Q: What is the starting design, and how does it sit on its target? These are the sequences.

Target, the DNA repair protein RadC from Bacillota (possibly a single domain): MSKNQRKRVDVVTVRLEKMELVKESSFLYESDGERRIVSTPRQAFDLVKDMFKGADREIMIAAYLNTKNEPLAISKISIGSLNSAVIHPREIFKAAILANSASFILYHNHPSGNVNPSKEDIEITKRIKKAGEIIGIDLVDHLVVYSEDNNYLSMRENQYI

Starting minibinder, 79 residues: DEYFSPEERQELEDMARGWAPLRAGVGDADALERLFELVSGEVPIIAFDPDGEAERIEENARSLVEAVRAARAERRRRR

The two are predicted to dock like this:
């Protein structure tokens, strides 16, 4: 019996400025068929690790969770250096609100393969955590990832946050 | 505030004021209008199916649009 199952992934663009809703596309992808609960850093990494494979620059991704820690949605937050591209909390929380999220996890990669967070990575993480406290949608963790080696660092696990 | 400019803090507080009541099904018209302005624009999201998360996102967006329309209509009646 095949372990691979096809799952639908919908790309939804919500356009609110004209009081209109737009659903753009959907497509099928293969998955292992299991609904994931994201309760550990390993589970958080495994959820998105394939999205970072082959990346030659820094990417920041958010994964949004419900109250049962089940994934609802994923959003690409930025492409390019986190230091020179100020991550605006509004962009993270737009998607969180539309997904009706209870919490979320941040991820970014270091193309060098070194998963130790920079000072800027830590400061951005603290800033987004504070924003989440204000809005009521909690930042659970921030993972620095290098998917080529199946390697990551959890900032919560290492007490940076 | 060591983390946010006054403008950024106001945006976050405006989002909080609009979002919490919307989840509870109780809307303050000014707060909902402000939330609408702050979340306006294109919001590309990859829905994590299989169980209809794209449809839930669409439904959440529709509920926000309908809440704003209702608030605008109520404001017009009071003039």
């Amino acid at each position: 019996m095949s372990k691979n199952q096809r799952k639908r992934v919908d790309v939804v663009t919500v356009r609110l400025e004209k009081m209109e809703l737009v659903k753009e596309s959907s497509f099928l992808y293969e998955s292992d068929g299991e609904r994931r609960i994201v309760s550990t850093p390993r589970q958080a990494f495994d959820l998105v690790k394939d999205m970072f494979k082959g990346a030659d620059r820094e990417i920041m991704i958010a994964a949004y969770l419900n109250t049962k820690n089940e994934p609802l949605a994923i959003s690409k937050i930025s492409i390019g250096s986190l230091n020179s591209a100020v991550i605006h909390p509004r962009e993270i929380f737009k998607a969180a609100i539309l997904a009706n999220s209870a919490s979320f996890i941040l991820y970014h990669n270091h193309p060098s393969g070194n998963v130790n967070p920079s000072k800027e990575d830590i400061e951005i993480t603290k800033r987004i955590k504070k924003a989440g406290e204000i809005i009521g949608i909690d930042l659970v963790d921030h993972l620095v990832v290098y998917s080529e080696d199946n390697n990551y660092l959890s900032m919560r696990e290492n007490q940076y946050i | 505030d060591e983390y946010f400019s006054p403008e950024e803090r106001q945006e976050l507080e405006d989002m909080a004021r609009g979002w919490a009541p919307l989840r509870a099904g109780v809307g303050d018209a000014d707060a909902l209008e402000r939330l609408f302005e702050l979340v306006s624009g294109e919001v590309p999201i990859i829905a994590f199916d299989p169980d209809g998360e794209a449809e839930r996102i669409e439904e959440n967006a529709r509920s926000l649009v309908e809440a704003v329309r209702a608030a605008r209509a109520e404001r017009r009646r009071r003039r």

A: The binder's strand pairs with the target backbone at D10, V12 and V14, and at L72 and I74. Its first helix lays L12, M15 and W19 over a hydrophobic patch that includes target F93, I97, I134 and I135. Its other helices reach target L16, K94 and L98. All structures and outcomes here are computed predictions, with nothing measured experimentally.

Q: The first step changes the binder's I to P at position 46, R to P at 62 and R to K at 69. What happens?

A: I46 pairs with target I74, R69 rests on target M19, and R62 has no stable partner. The predicted effect is negative. Both contacts vanish and the binder shifts. Proline lacks a backbone NH, so it may disrupt the strand, the third helix or both.

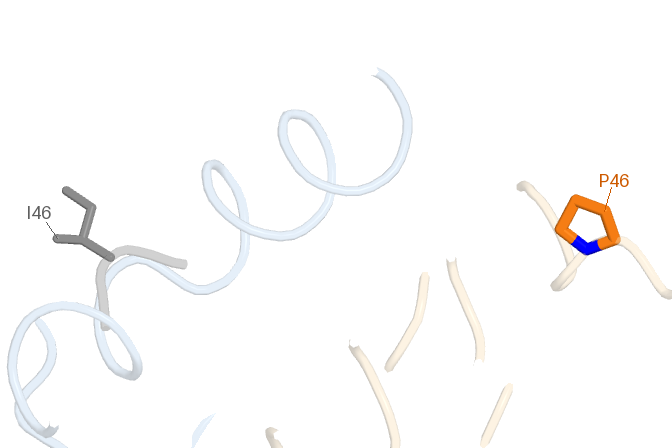
I to P at 46, with the old binder overlaid on the new pose; close-ups show old side chains gray, new ones orange and target residues blue, though none is near enough here. The close-ups each come from a single predicted structure, whose polar contacts are dashed; the text goes by what most predictions agree on, which may be fewer bonds.

Q: What about V to T at position 43 and N to Q at 60?

A: V43 pairs with target V14 and touches K94, A95 and L98; N60 hydrogen-bonds to target L98's backbone. The ranking barely moves, so the start remains the incumbent, the best design so far. T43 keeps the pairing and Q60 bonds to target I97 instead, apparently an even trade.

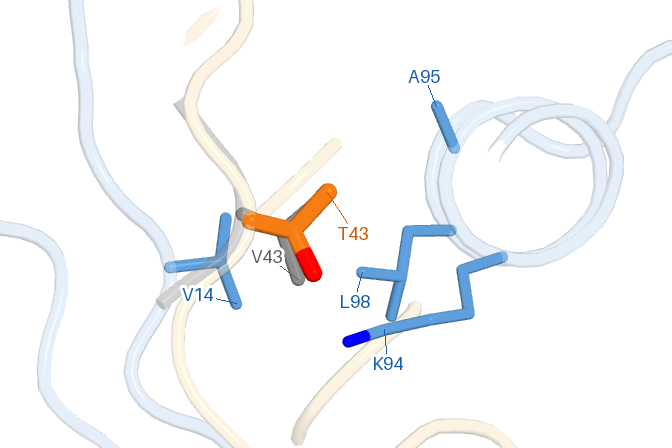
V to T at 43, with target V14, K94, A95 and L98.

Q: And R to D at position 9, with E to D at 42?

A: R9 grazes target I134, while E42 lies against target T13 and R15, forming a salt bridge with the latter. This variant ranks lower. D42 keeps the bridge but packs less, and D9 has no lasting contact. Either shortened side chain could be responsible.

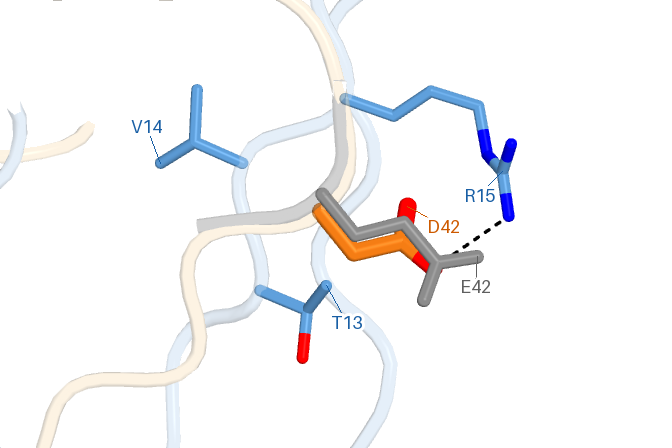
E to D at 42, with target T13, V14 and R15.

Q: Suppose R to D at position 9 comes with L to F at 12 and S to Q at 40?

A: Besides R9's light contact, L12 sits on target A131, I134 and I135, and S40's backbone bonds to target K94. The predicted effect is negative. F12 adds target P89 and Q40 adds target E17, but binder F4, M15 and F36 lose contacts, perhaps through crowding.

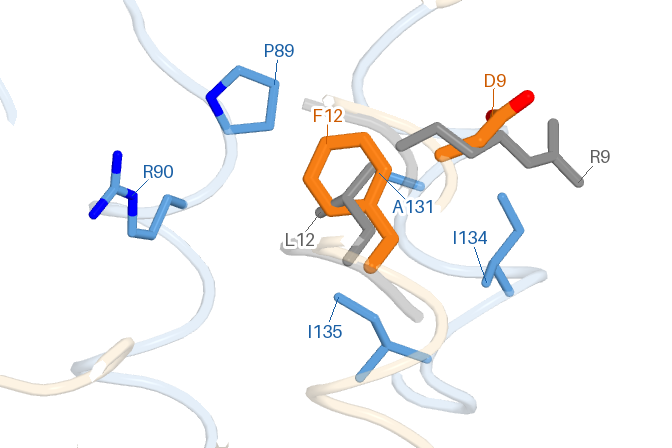
L to F at 12 and R to D at 9, with target P89, A131, I134 and I135.

Q: How about R to Q at position 9, A to K at 47 and I to E at 57?

A: R9 skims target I134, A47 pairs with target D10, and I57 packs against target A99. The design ranks lower. K47 keeps its pairing, but E57 makes only glancing contacts, and binder N60 loses its bond to target L98. Charge at a nonpolar contact may be the cost.

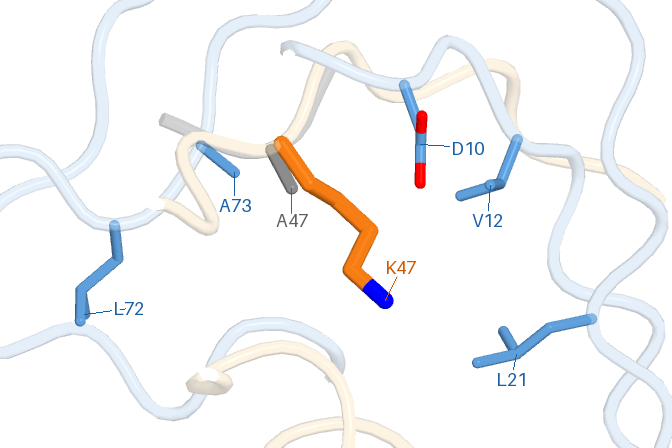
A to K at 47, with target D10, V12, L21, L72 and A73.

Q: What of R to L at position 9 and V to A at 39?

A: R9 borders target I134, and V39 rests against target L16 and K94. The result falls below the incumbent. A39 hardly reaches those residues, suggesting lost packing, though L9 may contribute.

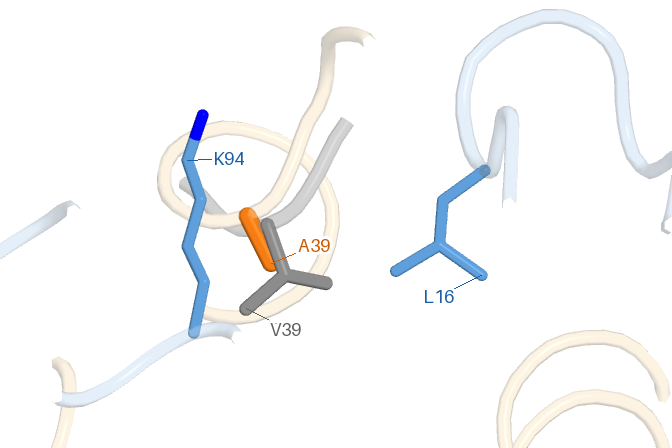
V to A at 39, with target L16 and K94.

Q: And E to Q at position 11, with V to M at 39?

A: E11 forms a salt bridge with target R90, and V39 touches target L16 and K94. The predicted effect is positive, and both mutations carry forward. Q11 gives up the bridge, while M39 extends to target I97 and L98. The long, flexible methionine plausibly fills this hydrophobic space better, although its effect is not isolated.

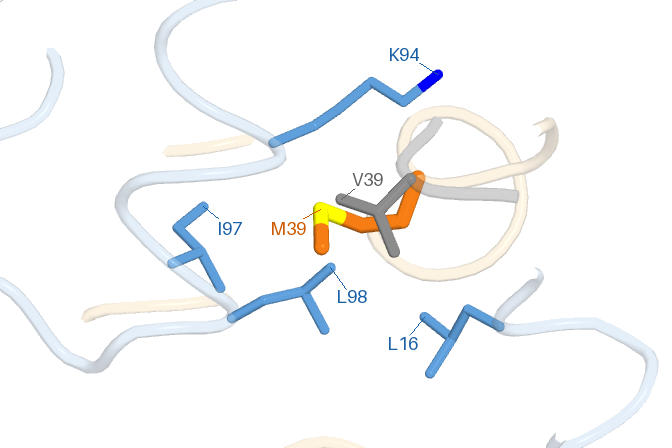
V to M at 39, with target L16, K94, I97 and L98.

Q: What follows from L to M at position 12 and I to E at 57?

A: L12 covers target A131, I134 and I135, and I57 meets target A99. This design ranks far lower. M12 keeps those partners, whereas E57 sits loosely and binder I45 loses target A95, as in the earlier step with E57. That casts suspicion on the glutamate without clearing M12.

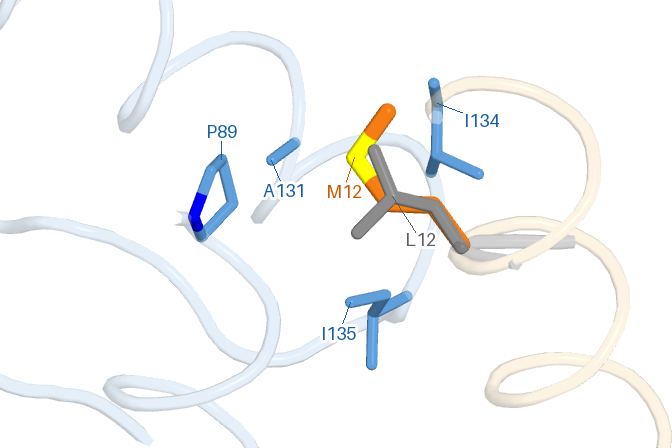
L to M at 12, with target P89, A131, I134 and I135.

Q: How do G to L at position 27 and V to T at 43 fare?

A: G27 lies in a loop without a target partner; V43 pairs with target V14 beside K94, A95 and L98. The variant ranks higher and becomes the incumbent. Neither position changes partners, so the contacts leave the gain unexplained.

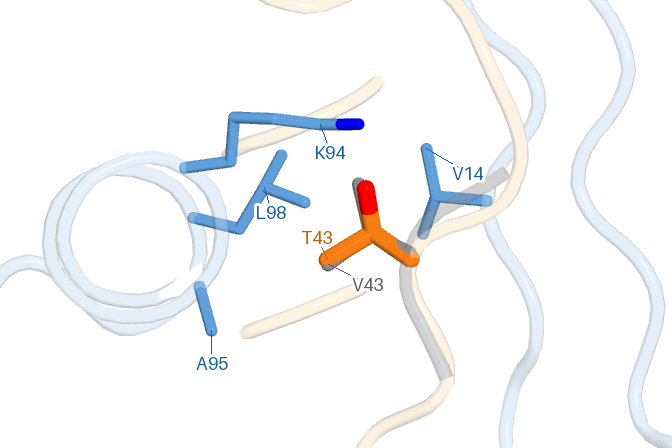
V to T at 43, with target V14, K94, A95 and L98.

Q: What about E to K at position 8 and L to Y at 12?

A: E8 makes a salt bridge with target R127, and L12 lies on target A131 and I134. The predicted effect is strongly negative. The binder moves, the bridge disappears and Y12 lands on target T67. Charge reversal and a bulky, more polar ring could each dislodge the first helix.

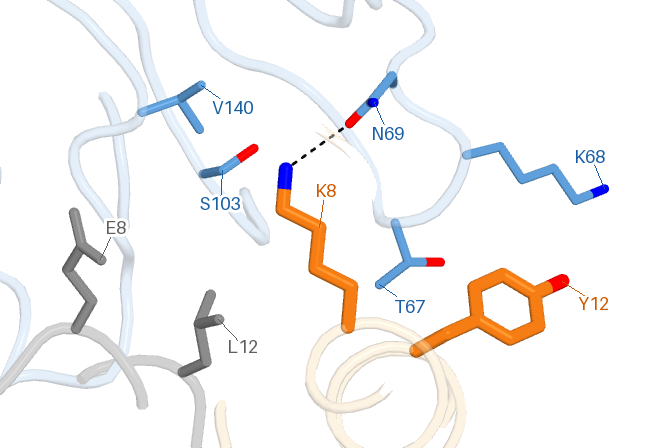
L to Y at 12 and E to K at 8, with the old binder overlaid on the new pose near target T67, K68 and N69.

Q: And W to Y at position 19, with P to R at 44?

A: W19 contacts target I97 and N100; P44 brushes target V12, T13 and S75. The predicted effect is neutral, and the incumbent stays. Y19 keeps I97 and hydrogen-bonds to N100, while R44 forms a salt bridge with target E24. These polar contacts may only repay the cost of displacing water.

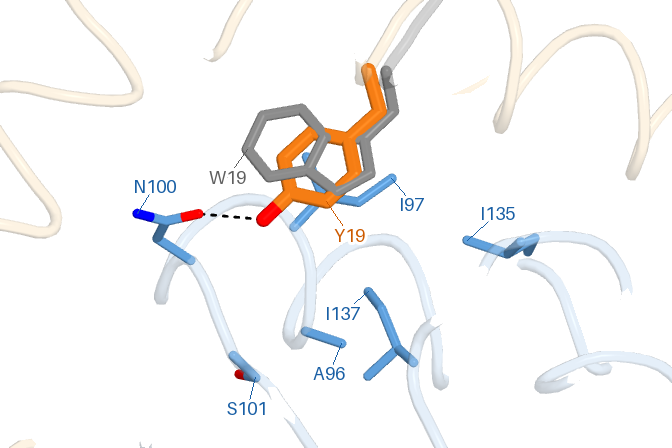
W to Y at 19, with target I97, N100 and I137.

Q: What happens with P to A at position 21, P to I at 44 and P to E at 50?

A: P21 has no stable partner, P44 skims target V12, T13 and S75, and P50 just reaches target K7. The design ranks higher, so all three are kept. A21 and I44 add little contact, but E50 forms a salt bridge with K7, and binder F48 gains target Y29. Charge pairing or a freer backbone could explain it.

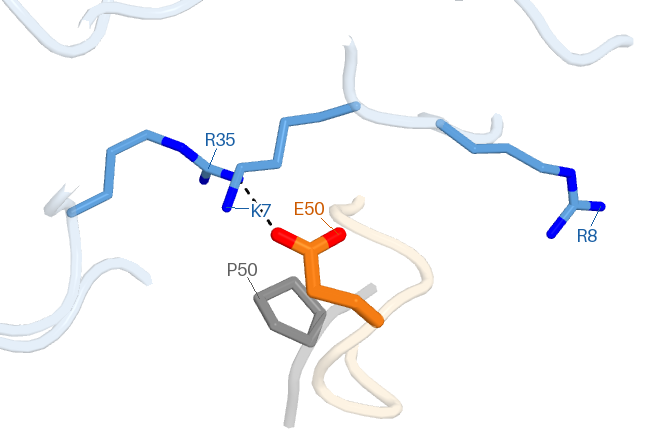
P to E at 50, with target K7, R8 and R35.

Q: How about D to E at position 49, E to A at 53 and R to Q at 79?

A: D49 holds target R8 through backbone pairing and a salt bridge, close to the like-charged target D10. E53 touches target L72, and R79 has no regular partner. The rank is essentially unchanged, and nothing is kept. E49 retains R8 while A53 nearly loses L72, suggesting that contact matters little.

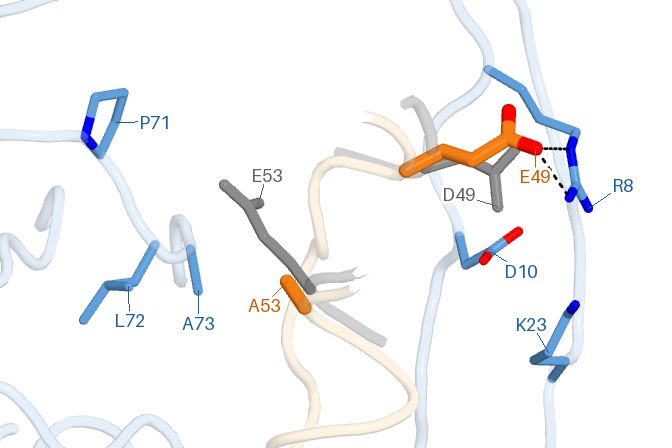
D to E at 49 and E to A at 53, with target R8, D10 and L72.

Q: And D to E at position 49, with N to Q at 60?

A: D49 engages target R8, and N60 the backbone of target L98. This ranks level with the incumbent, which stays. E49 loses the salt bridge but keeps the backbone pairing, perhaps the more important link. Q60 again bonds to target I97.

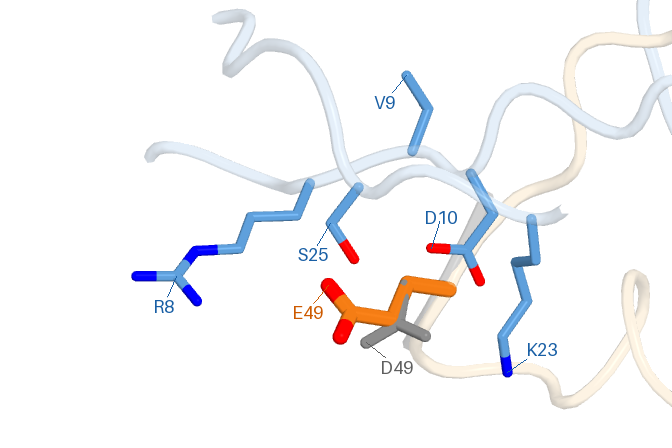
D to E at 49, with target R8, V9 and D10.

Q: What if D to E at position 49 accompanies D to K at 51?

A: D49 grips target R8, while D51 has no persistent contact. The predicted effect is negligible, and neither is adopted. E49 keeps R8, and K51 lies against target R35, where repulsion may offset the added packing.

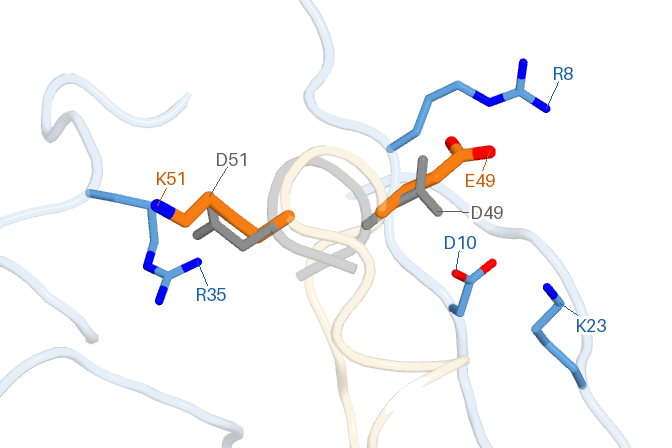
D to E at 49 and D to K at 51, with target R8, D10 and R35.

Q: What about W to Y at position 19, F to L at 36 and E to Q at 53?

A: W19 touches target I97, N100 and I137, F36 touches target L16 and E17, and E53 touches target L72. The variant ranks about the same, leaving the incumbent in place. Y19 hydrogen-bonds to N100, L36 keeps L16 and Q53 keeps L72, so the main packing seems preserved.

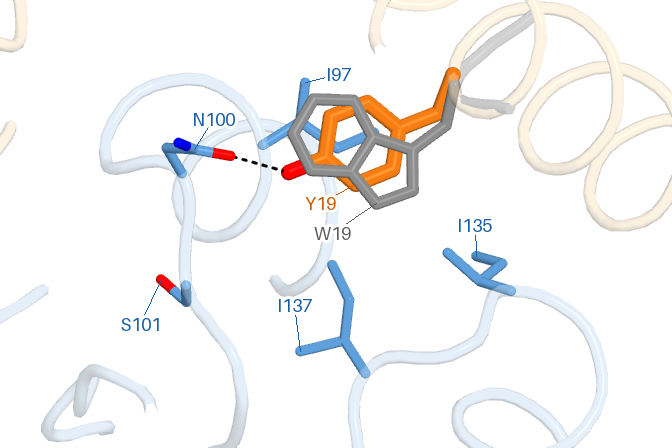
W to Y at 19, with target I97, N100 and I137.

Q: Which design is best overall?

A: The one carrying Q11, A21, L27, M39, T43, I44 and E50. It ranks far higher than the start, and its interface is predicted with confidence.

Its sequence: DEYFSPEERQQLEDMARGWAALRAGVLDADALERLFELMSGETIIIAFDEDGEAERIEENARSLVEAVRAARAERRRRR

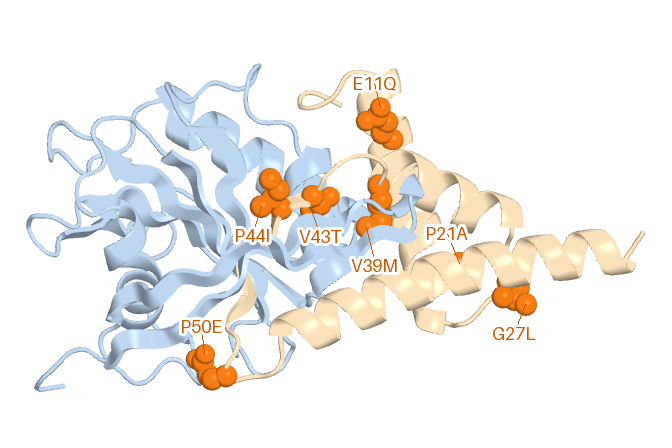
The final complex, with the target pale blue, the binder pale orange and side chains that differ from the start as orange spheres.

Q: So what does this target want from a binder?

A: The predictions favor backbone pairing from binder positions 43, 45, 47 and 49 to target V14, V12, D10 and R8, and from 46 to target I74. They also favor fitted hydrophobic side chains: leucine at 12 against target A131, I134 and I135, methionine at 39 reaching target I97 and L98, isoleucine at 57, and tryptophan or tyrosine at 19. Glutamates at 8, 42 and 50 complement target R127, R15 and K7, while 49, 53 and 60 tolerate some change.

They disfavor proline at 46 or 62, aromatic rings at 12, alanine at 39, lysine at 8 and glutamate at 57, and every variant replacing binder R9 ranks lower. Because the mutations come in groups, each of these preferences remains an inference.